The target was excinuclease ABC subunit C from Cytophagales, possibly a single domain of it.

Target sequence: MDTFTVYILYSPTIDKFYIGYTSNIEQRLHFHNDSDKNKIWTKRGQPWEVFFTIQGLHKSQALKIEKYIKRMKSKKHIQELPNNPKSVEELKVKFR

Starting nanobody, numbered sequentially along the chain: EVQLVESGGGLVQPGGSLRLSCAASGSISRIYPKAWYRQAPGKGRELVAGITSKGTTNYADSVKGRFTISRDNAKNTLYLQMNSLRPEDTAVYYCAFLIERRDTGQLGTYWGQGTLVTVSS

Structure prediction before any mutation:
Amino acid sequence: MDTFTVYILYSPTIDKFYIGYTSNIEQRLHFHNDSDKNKIWTKRGQPWEVFFTIQGLHKSQALKIEKYIKRMKSKKHIQELPNNPKSVEELKVKFR
Amino acid sequence: EVQLVESGGGLVQPGGSLRLSCAASGSISRIYPKAWYRQAPGKGRELVAGITSKGTTNYADSVKGRFTISRDNAKNTLYLQMNSLRPEDTAVYYCAFLIERRDTGQLGTYWGQGTLVTVSS
Repeated sequence: MDTFTVYILYSPTIDKFYIGYTSNIEQRLHFHNDSDKNKIWTKRGQPWEVFFTIQGLHKSQALKIEKYIKRMKSKKHIQELPNNPKSVEELKVKFR
Repeated sequence: EVQLVESGGGLVQPGGSLRLSCAASGSISRIYPKAWYRQAPGKGRELVAGITSKGTTNYADSVKGRFTISRDNAKNTLYLQMNSLRPEDTAVYYCAFLIERRDTGQLGTYWGQGTLVTVSS
């Protein structure tokens, strides 16, 4: 059964977050950090570190949570996510 | 409370070989992909080789056929065998692990301190 992960990467190089979702976090992290294959803007931020993840999601649930986090448009809110596990669980329920 | 320690760097002649090691310790529930990066003077840190939790490997084009990544899961240790070394391989080499911490259950990227490899022409 495919499970999805919403992931947040941080780049110390350019001081930016990247939010995405995937069914294969290992392959996706590799892509963002592969200087040979990565042709999108995230190449400039290499290396990317995993900052936060929300695992065990259905695809539609992951998409909705990803969109919600992207709409925050705030480093502060993103940075607080690891310290707010109850809020994360509420999102998983809300977008179930 | 997770720590990665690299070793095995040094000075080597072109065409020579080195074997790098990286051991992880601390509050670890699970280790996902592991990778070696390198940073040459004046350049950014770039991915050299990676290995997934299932053992699938990948390599930068510049090192294919010369470098081999491997692991010992029982020791939480990652290796990089570097053969046919060239002056352009000179860099500080870093290991990076995606680790699920036992104390928090969270995934995060952890880095070693770096080990210098110098290939003199």

All structures and effects on binding described here came from computer prediction rather than laboratory measurement.

Binding was evaluated for Pro33→Asp + Leu107→Phe, which was predicted to hurt it badly. In the starting nanobody, Pro33 of CDR1 rested against Glu26 on a target helix, and Leu107 of CDR3 lay against the target's strand residue Thr53. The mutant had no reliable docked position. Charge repulsion from Glu26 or the bulk of the ring could have been responsible.

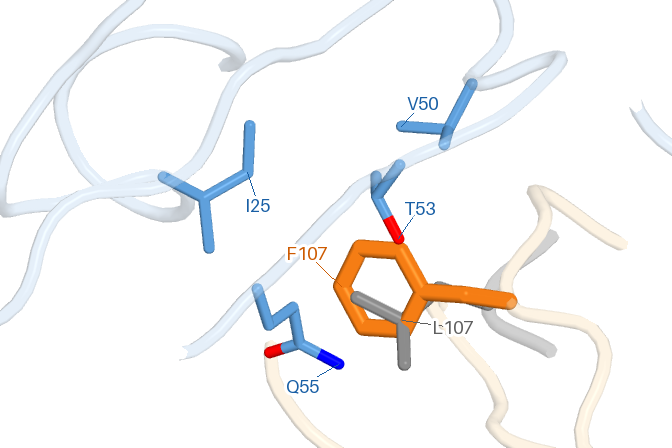
Leu107→Phe overlaid on the earlier design's pose near target Ile25, Val50, Thr53 and Gln55, with the old side chain gray, the new one orange and target residues blue. Only one of the repeated predictions is pictured each time, with dashes for its possible hydrogen bonds; the discussion ignores those that don't recur across predictions.

With Leu107→Tyr + Thr109→Tyr, binding was expected to be far poorer. Thr109, also in CDR3, had packed against target Glu49 and hydrogen-bonded to the backbone of Val50. The mutant could not be placed with confidence, perhaps because two large rings crowded the target's strands.

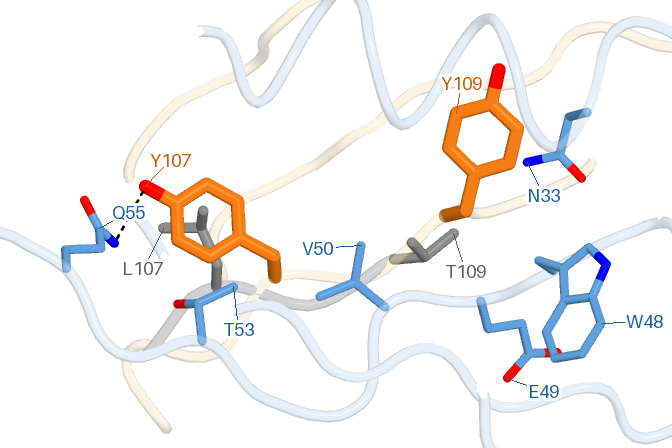
Leu107→Tyr + Thr109→Tyr with target Glu49, Val50, Thr53 and Gln55.

Relative to the parent sequence (the best design so far), Leu107→Met was predicted to bind about the same. Methionine only grazed target Val50, Thr53 and Gln55, and the hydrogen bond from binder Asn58 to target His30 disappeared. A flexible, nonpolar chain seemed tolerable here, but it was not kept.

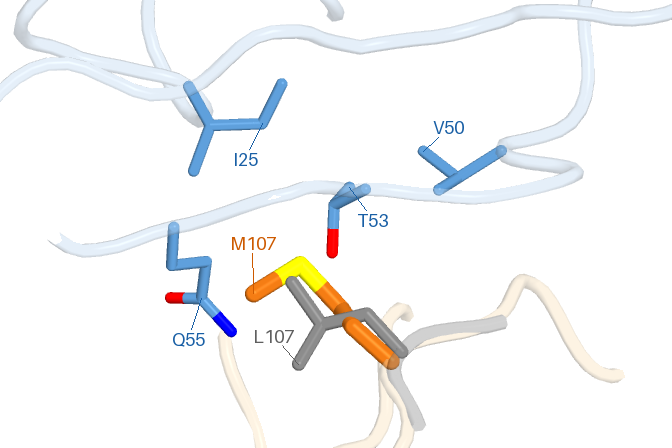
Leu107→Met with target Ile25, Val50, Thr53 and Gln55.

The short version for Leu98→Phe + Gly108→Thr: much worse predicted binding. In CDR3, Leu98 had sat against target Val50, while Gly108 brushed the same residue. No dependable complex emerged. Both substitutions added volume near Val50, and replacing glycine may also have restricted the loop's backbone.

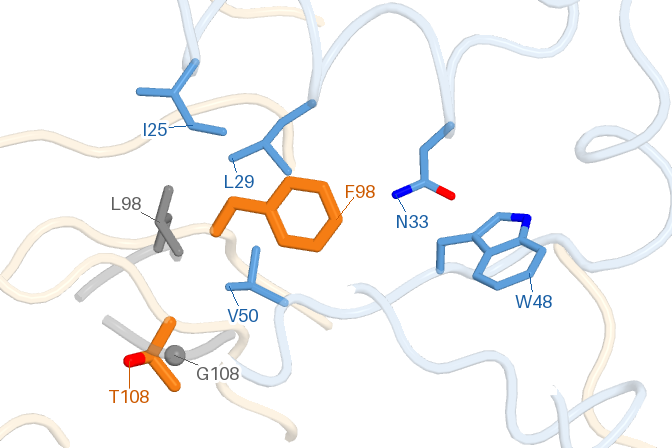
Leu98→Phe + Gly108→Thr with target Ile25, Leu29 and Val50.

Binding was evaluated for Thr109→Asn, which was computed to weaken it sharply. Threonine's contacts with target Glu49 and Val50 gave way to an uncertain docking. Asparagine is also small and polar, so the old contacts did not explain so large a change.

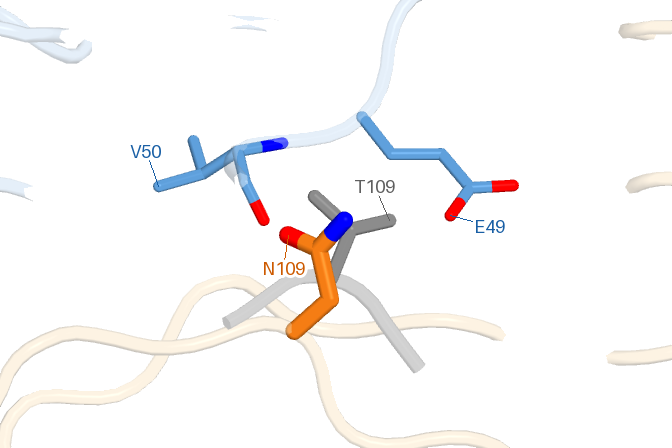
Thr109→Asn with target Glu49 and Val50.

With Leu107→Gln, binding was expected to be far poorer. Leucine had leaned on target Thr53, whereas the glutamine mutant found no convincing pose. Glutamine is about as long as the tolerated methionine, which suggested that its polar amide was the difficulty.

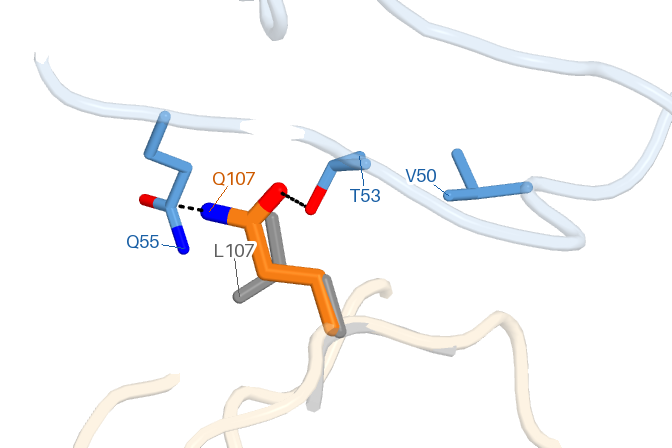
Leu107→Gln with target Val50, Thr53 and Gln55.

Relative to the parent sequence, Pro33→Thr was predicted to bind better. Threonine kept the packing against target Glu26 and added a hydrogen bond to it through the binder's backbone, although binder Asn58 lost its bond to target His30. Proline has no backbone NH, so replacing it plausibly supplied a donor for the glutamate. This mutant became the parent sequence.

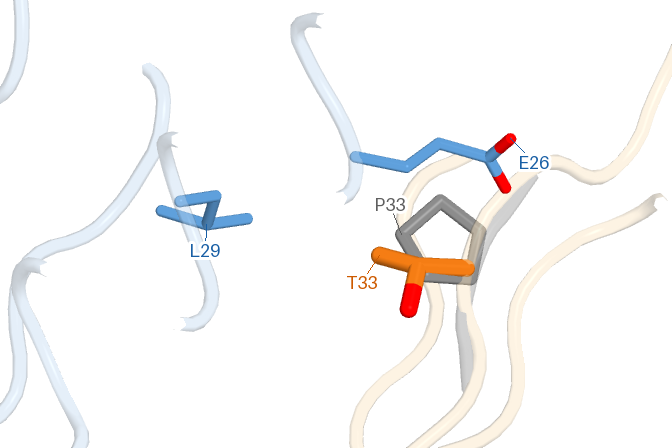
Pro33→Thr with target Glu26 and Leu29.

The short version for Ser53→Thr + Thr109→Leu: much worse computed binding. Ser53 in the binder's CDR2 had hydrogen-bonded to target Glu26 through both backbone and side chain, and Thr109 had held target Glu49 and Val50. The model could not settle on a complex. An extra methyl might have disturbed the first site, or a larger, nonpolar side chain the second.

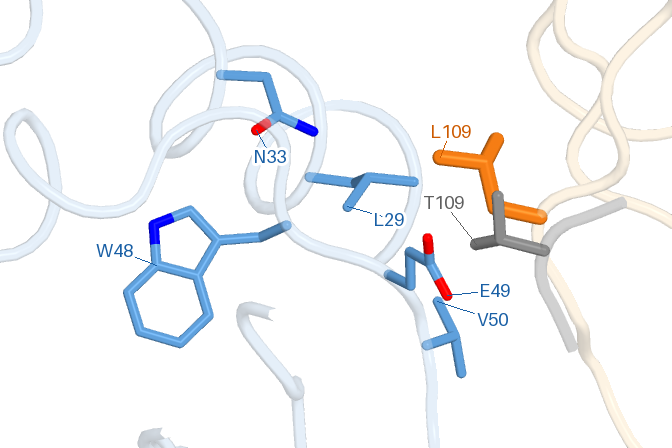
Thr109→Leu with target Leu29, Trp48, Glu49 and Val50.

Binding was evaluated for Thr109→Asn again, now alongside binder Thr33, and it was predicted to suffer. Asparagine reproduced the packing on target Glu49 and the bond to the Val50 backbone. However, binder Leu98 lost contact with target Ile25, and Leu107 with target Thr53, so the cost may have come from a shift in the rest of CDR3.

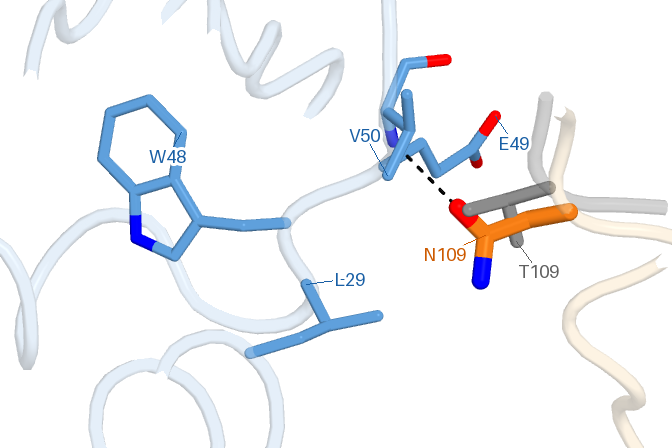
Thr109→Asn with target Leu29, Trp48, Glu49 and Val50.

With Thr52→Asp + Asn58→Tyr + Thr109→Asn, binding was expected to be better. All three positions kept their target partners: Asp52 packed on Glu26, Tyr58 on His30, and Asn109 on Glu49 while bonding to the Val50 backbone. Binder Leu98 traded target Ile25 for Leu29. Since Asn109 alone had been unfavorable, the CDR2 pair probably mattered, though neither was tested separately. Tyrosine may have offered histidine a broader surface, while aspartate beside a glutamate was harder to rationalize. All three were carried forward.

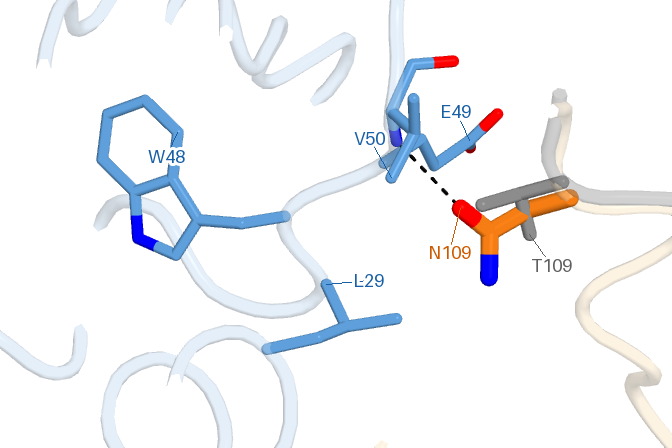
Thr109→Asn, one of this mutant's three substitutions, with target Leu29, Glu49 and Val50.

Relative to the new parent sequence, Tyr59→His + Leu107→Met + Asn109→Arg was modelled as binding far worse. Tyr59 of CDR2 had only skimmed target Asp36, and Leu107 was by now in light contact with the strands. With no trustworthy pose, the cause stayed open. Arginine could in principle pair with target Glu49, but may have been too long for the space that asparagine occupied.

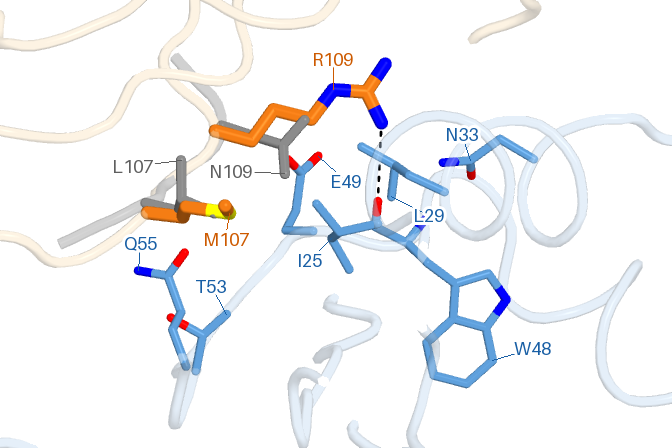
Asn109→Arg + Leu107→Met with target Ile25, Glu49, Thr53 and Gln55.

The short version for Gln106→Leu: much worse predicted binding. This CDR3 glutamine had touched target Phe52 in the starting design but had no consistent partner in the parent sequence. The mutant nevertheless failed to dock reliably, a result the contacts did not explain.

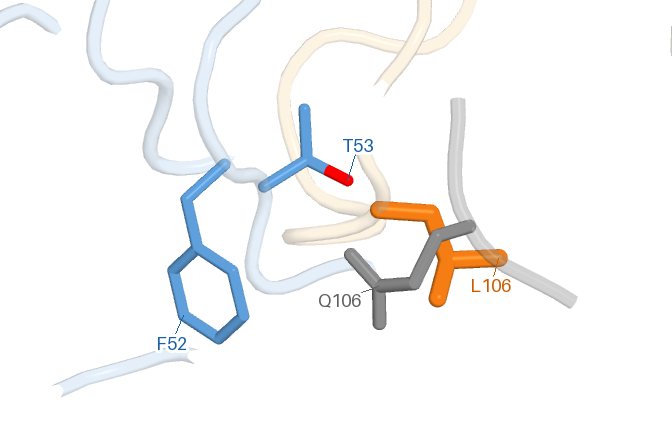
Gln106→Leu overlaid on the earlier design's pose, with target Phe52 and Thr53.

Binding was evaluated for Thr33→Leu + Gly105→Asp, which was predicted neither to help nor to hurt. Leucine retained the backbone bond and packing with target Glu26 and also reached Leu29 and His30. Asp105 grazed target Gln55, where glycine had made no lasting contact. Binder Gln106 gained hydrogen bonds to target Thr53, and Leu107 met target Ile25. The added contacts brought no computed advantage, and the parent sequence was retained.

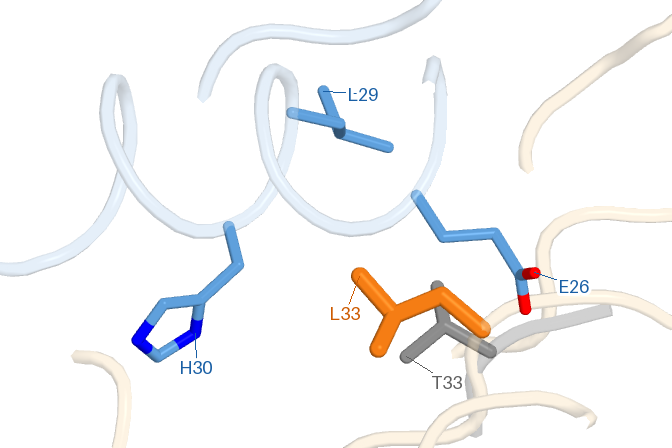
Thr33→Leu with target Glu26, Leu29 and His30.

With Asp103→Tyr + Gly108→Val + Asn109→Thr, binding was expected to be comparable. Position 103 stayed clear of the target, valine brushed target Val50 as glycine had, and threonine made the same contacts as asparagine. Binder Tyr37 gained packing on target Asn33 and Gln106 bonded to target Thr53, while Leu98 lost target Leu29. Glycine was thus apparently dispensable at 108 in this combination, which was not adopted.

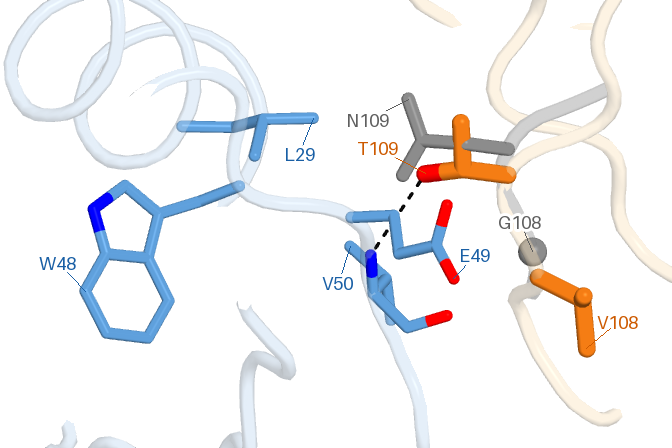
Asn109→Thr + Gly108→Val with target Leu29, Glu49 and Val50.

Relative to the parent sequence, Gly105→Leu + Leu107→Ile was predicted to bind far worse. Neither original residue had pressed firmly on the target, yet the mutant's placement was unresolved. Bulk at 105 or branching next to the backbone at 107 might have altered the shape of CDR3.

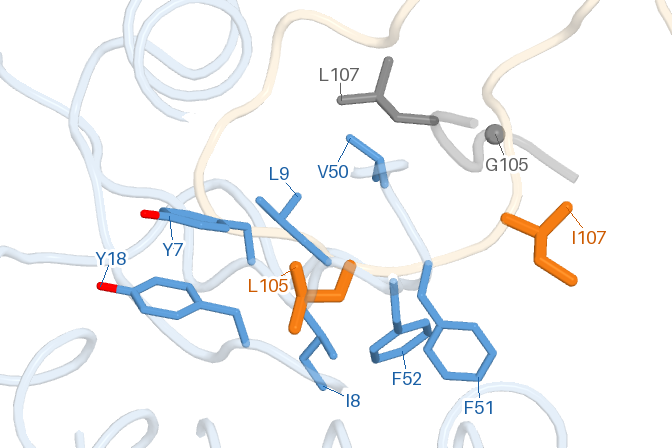
Leu107→Ile + Gly105→Leu overlaid on the earlier design's pose, with target Val50, Phe51 and Phe52.

The short version for Leu98→Ala: much worse modelled binding. Leucine had bridged Leu29 on the target's helix and Val50 on its strand, and the alanine mutant gave no credible complex. A lone methyl group presumably could not fill that hydrophobic space.

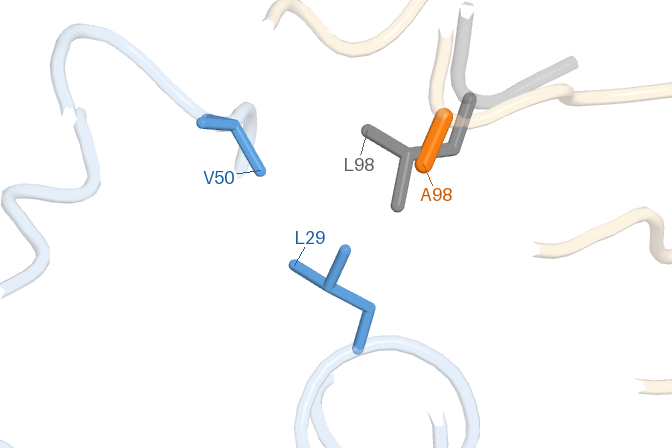
Leu98→Ala with target Leu29 and Val50.

Binding was evaluated for Leu107→Thr, which was predicted to hurt it severely. Leucine's light contacts with target Val50, Thr53 and Gln55 gave way to an ill-defined pose. As with glutamine, a more polar residue seemed unsuitable, and threonine was also shorter and branched near the backbone.

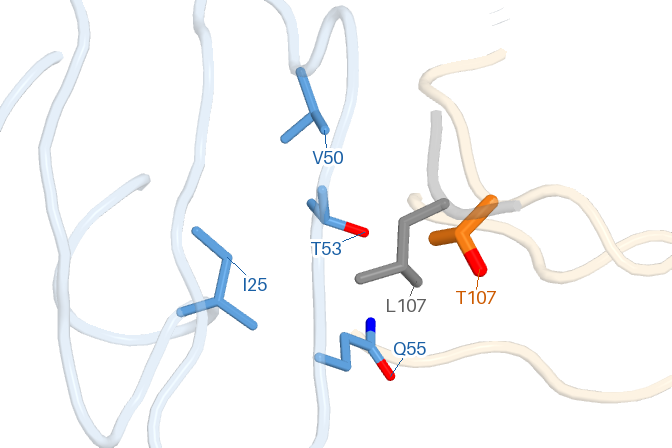
Leu107→Thr with target Ile25, Val50, Thr53 and Gln55.

With Lys34→Met + Leu107→Met, binding was expected to be better. Met107 packed against Ile25 on the target's helix, where leucine had only grazed the strands, and binder Leu98 lost target Leu29. Position 34 in CDR1 had no steady target contact before or after. Methionine's reach suited the nonpolar Ile25, but Leu107→Met alone had been neutral in the starting design, so an indirect contribution from Met34 remained possible. Both were kept.

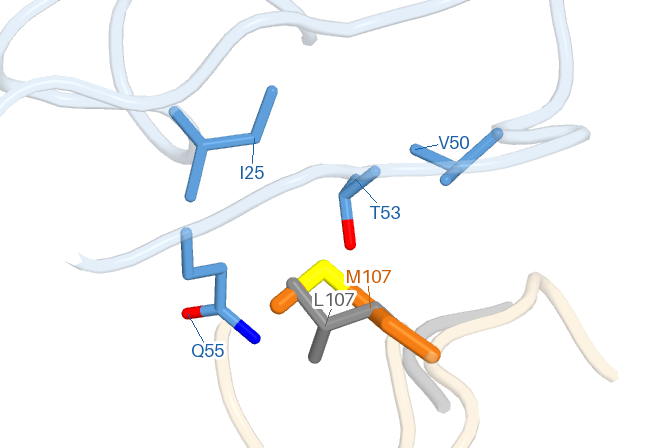
Leu107→Met with target Ile25, Val50, Thr53 and Gln55.

That mutant was the best overall, with a confidently modelled interface and far better predicted binding than the start. It carried Pro33→Thr + Lys34→Met + Thr52→Asp + Asn58→Tyr + Leu107→Met + Thr109→Asn.

Final sequence: EVQLVESGGGLVQPGGSLRLSCAASGSISRIYTMAWYRQAPGKGRELVAGIDSKGTTYYADSVKGRFTISRDNAKNTLYLQMNSLRPEDTAVYYCAFLIERRDTGQMGNYWGQGTLVTVSS

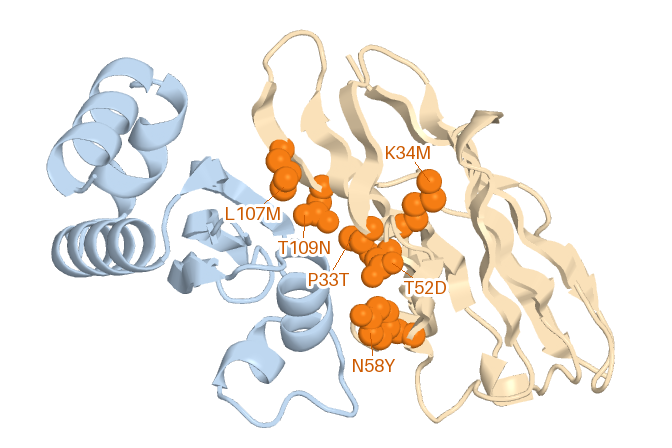
The whole final complex, with the target pale blue, the binder pale orange and side chains that differ from the start as orange spheres.

Taken together, the predictions favored a binder that surrounded target Glu26, with hydrogen bonds from Ser53 and a free backbone NH at 33, and packing from Tyr32 and Asp52. Tyr58 covered target His30. The unchanged framework also carried the interface: Tyr37 and Leu47 met target Asn33, Asp61 met Asp36, Tyr37, Arg45 and Trp111 lay against Pro47, and Trp111 bonded to Glu49.

In CDR3, the predictions favored leucine at 98 against target Val50, leucine or methionine at 107, and glutamine at 106. Position 109 suited a small polar residue bonding to the target's Val50 backbone, with threonine safer than asparagine across backgrounds. They argued against shrinking Leu98 or making 107 polar and, less certainly because those substitutions came in combinations, against aromatic rings at 98 or 107 and large side chains at 109.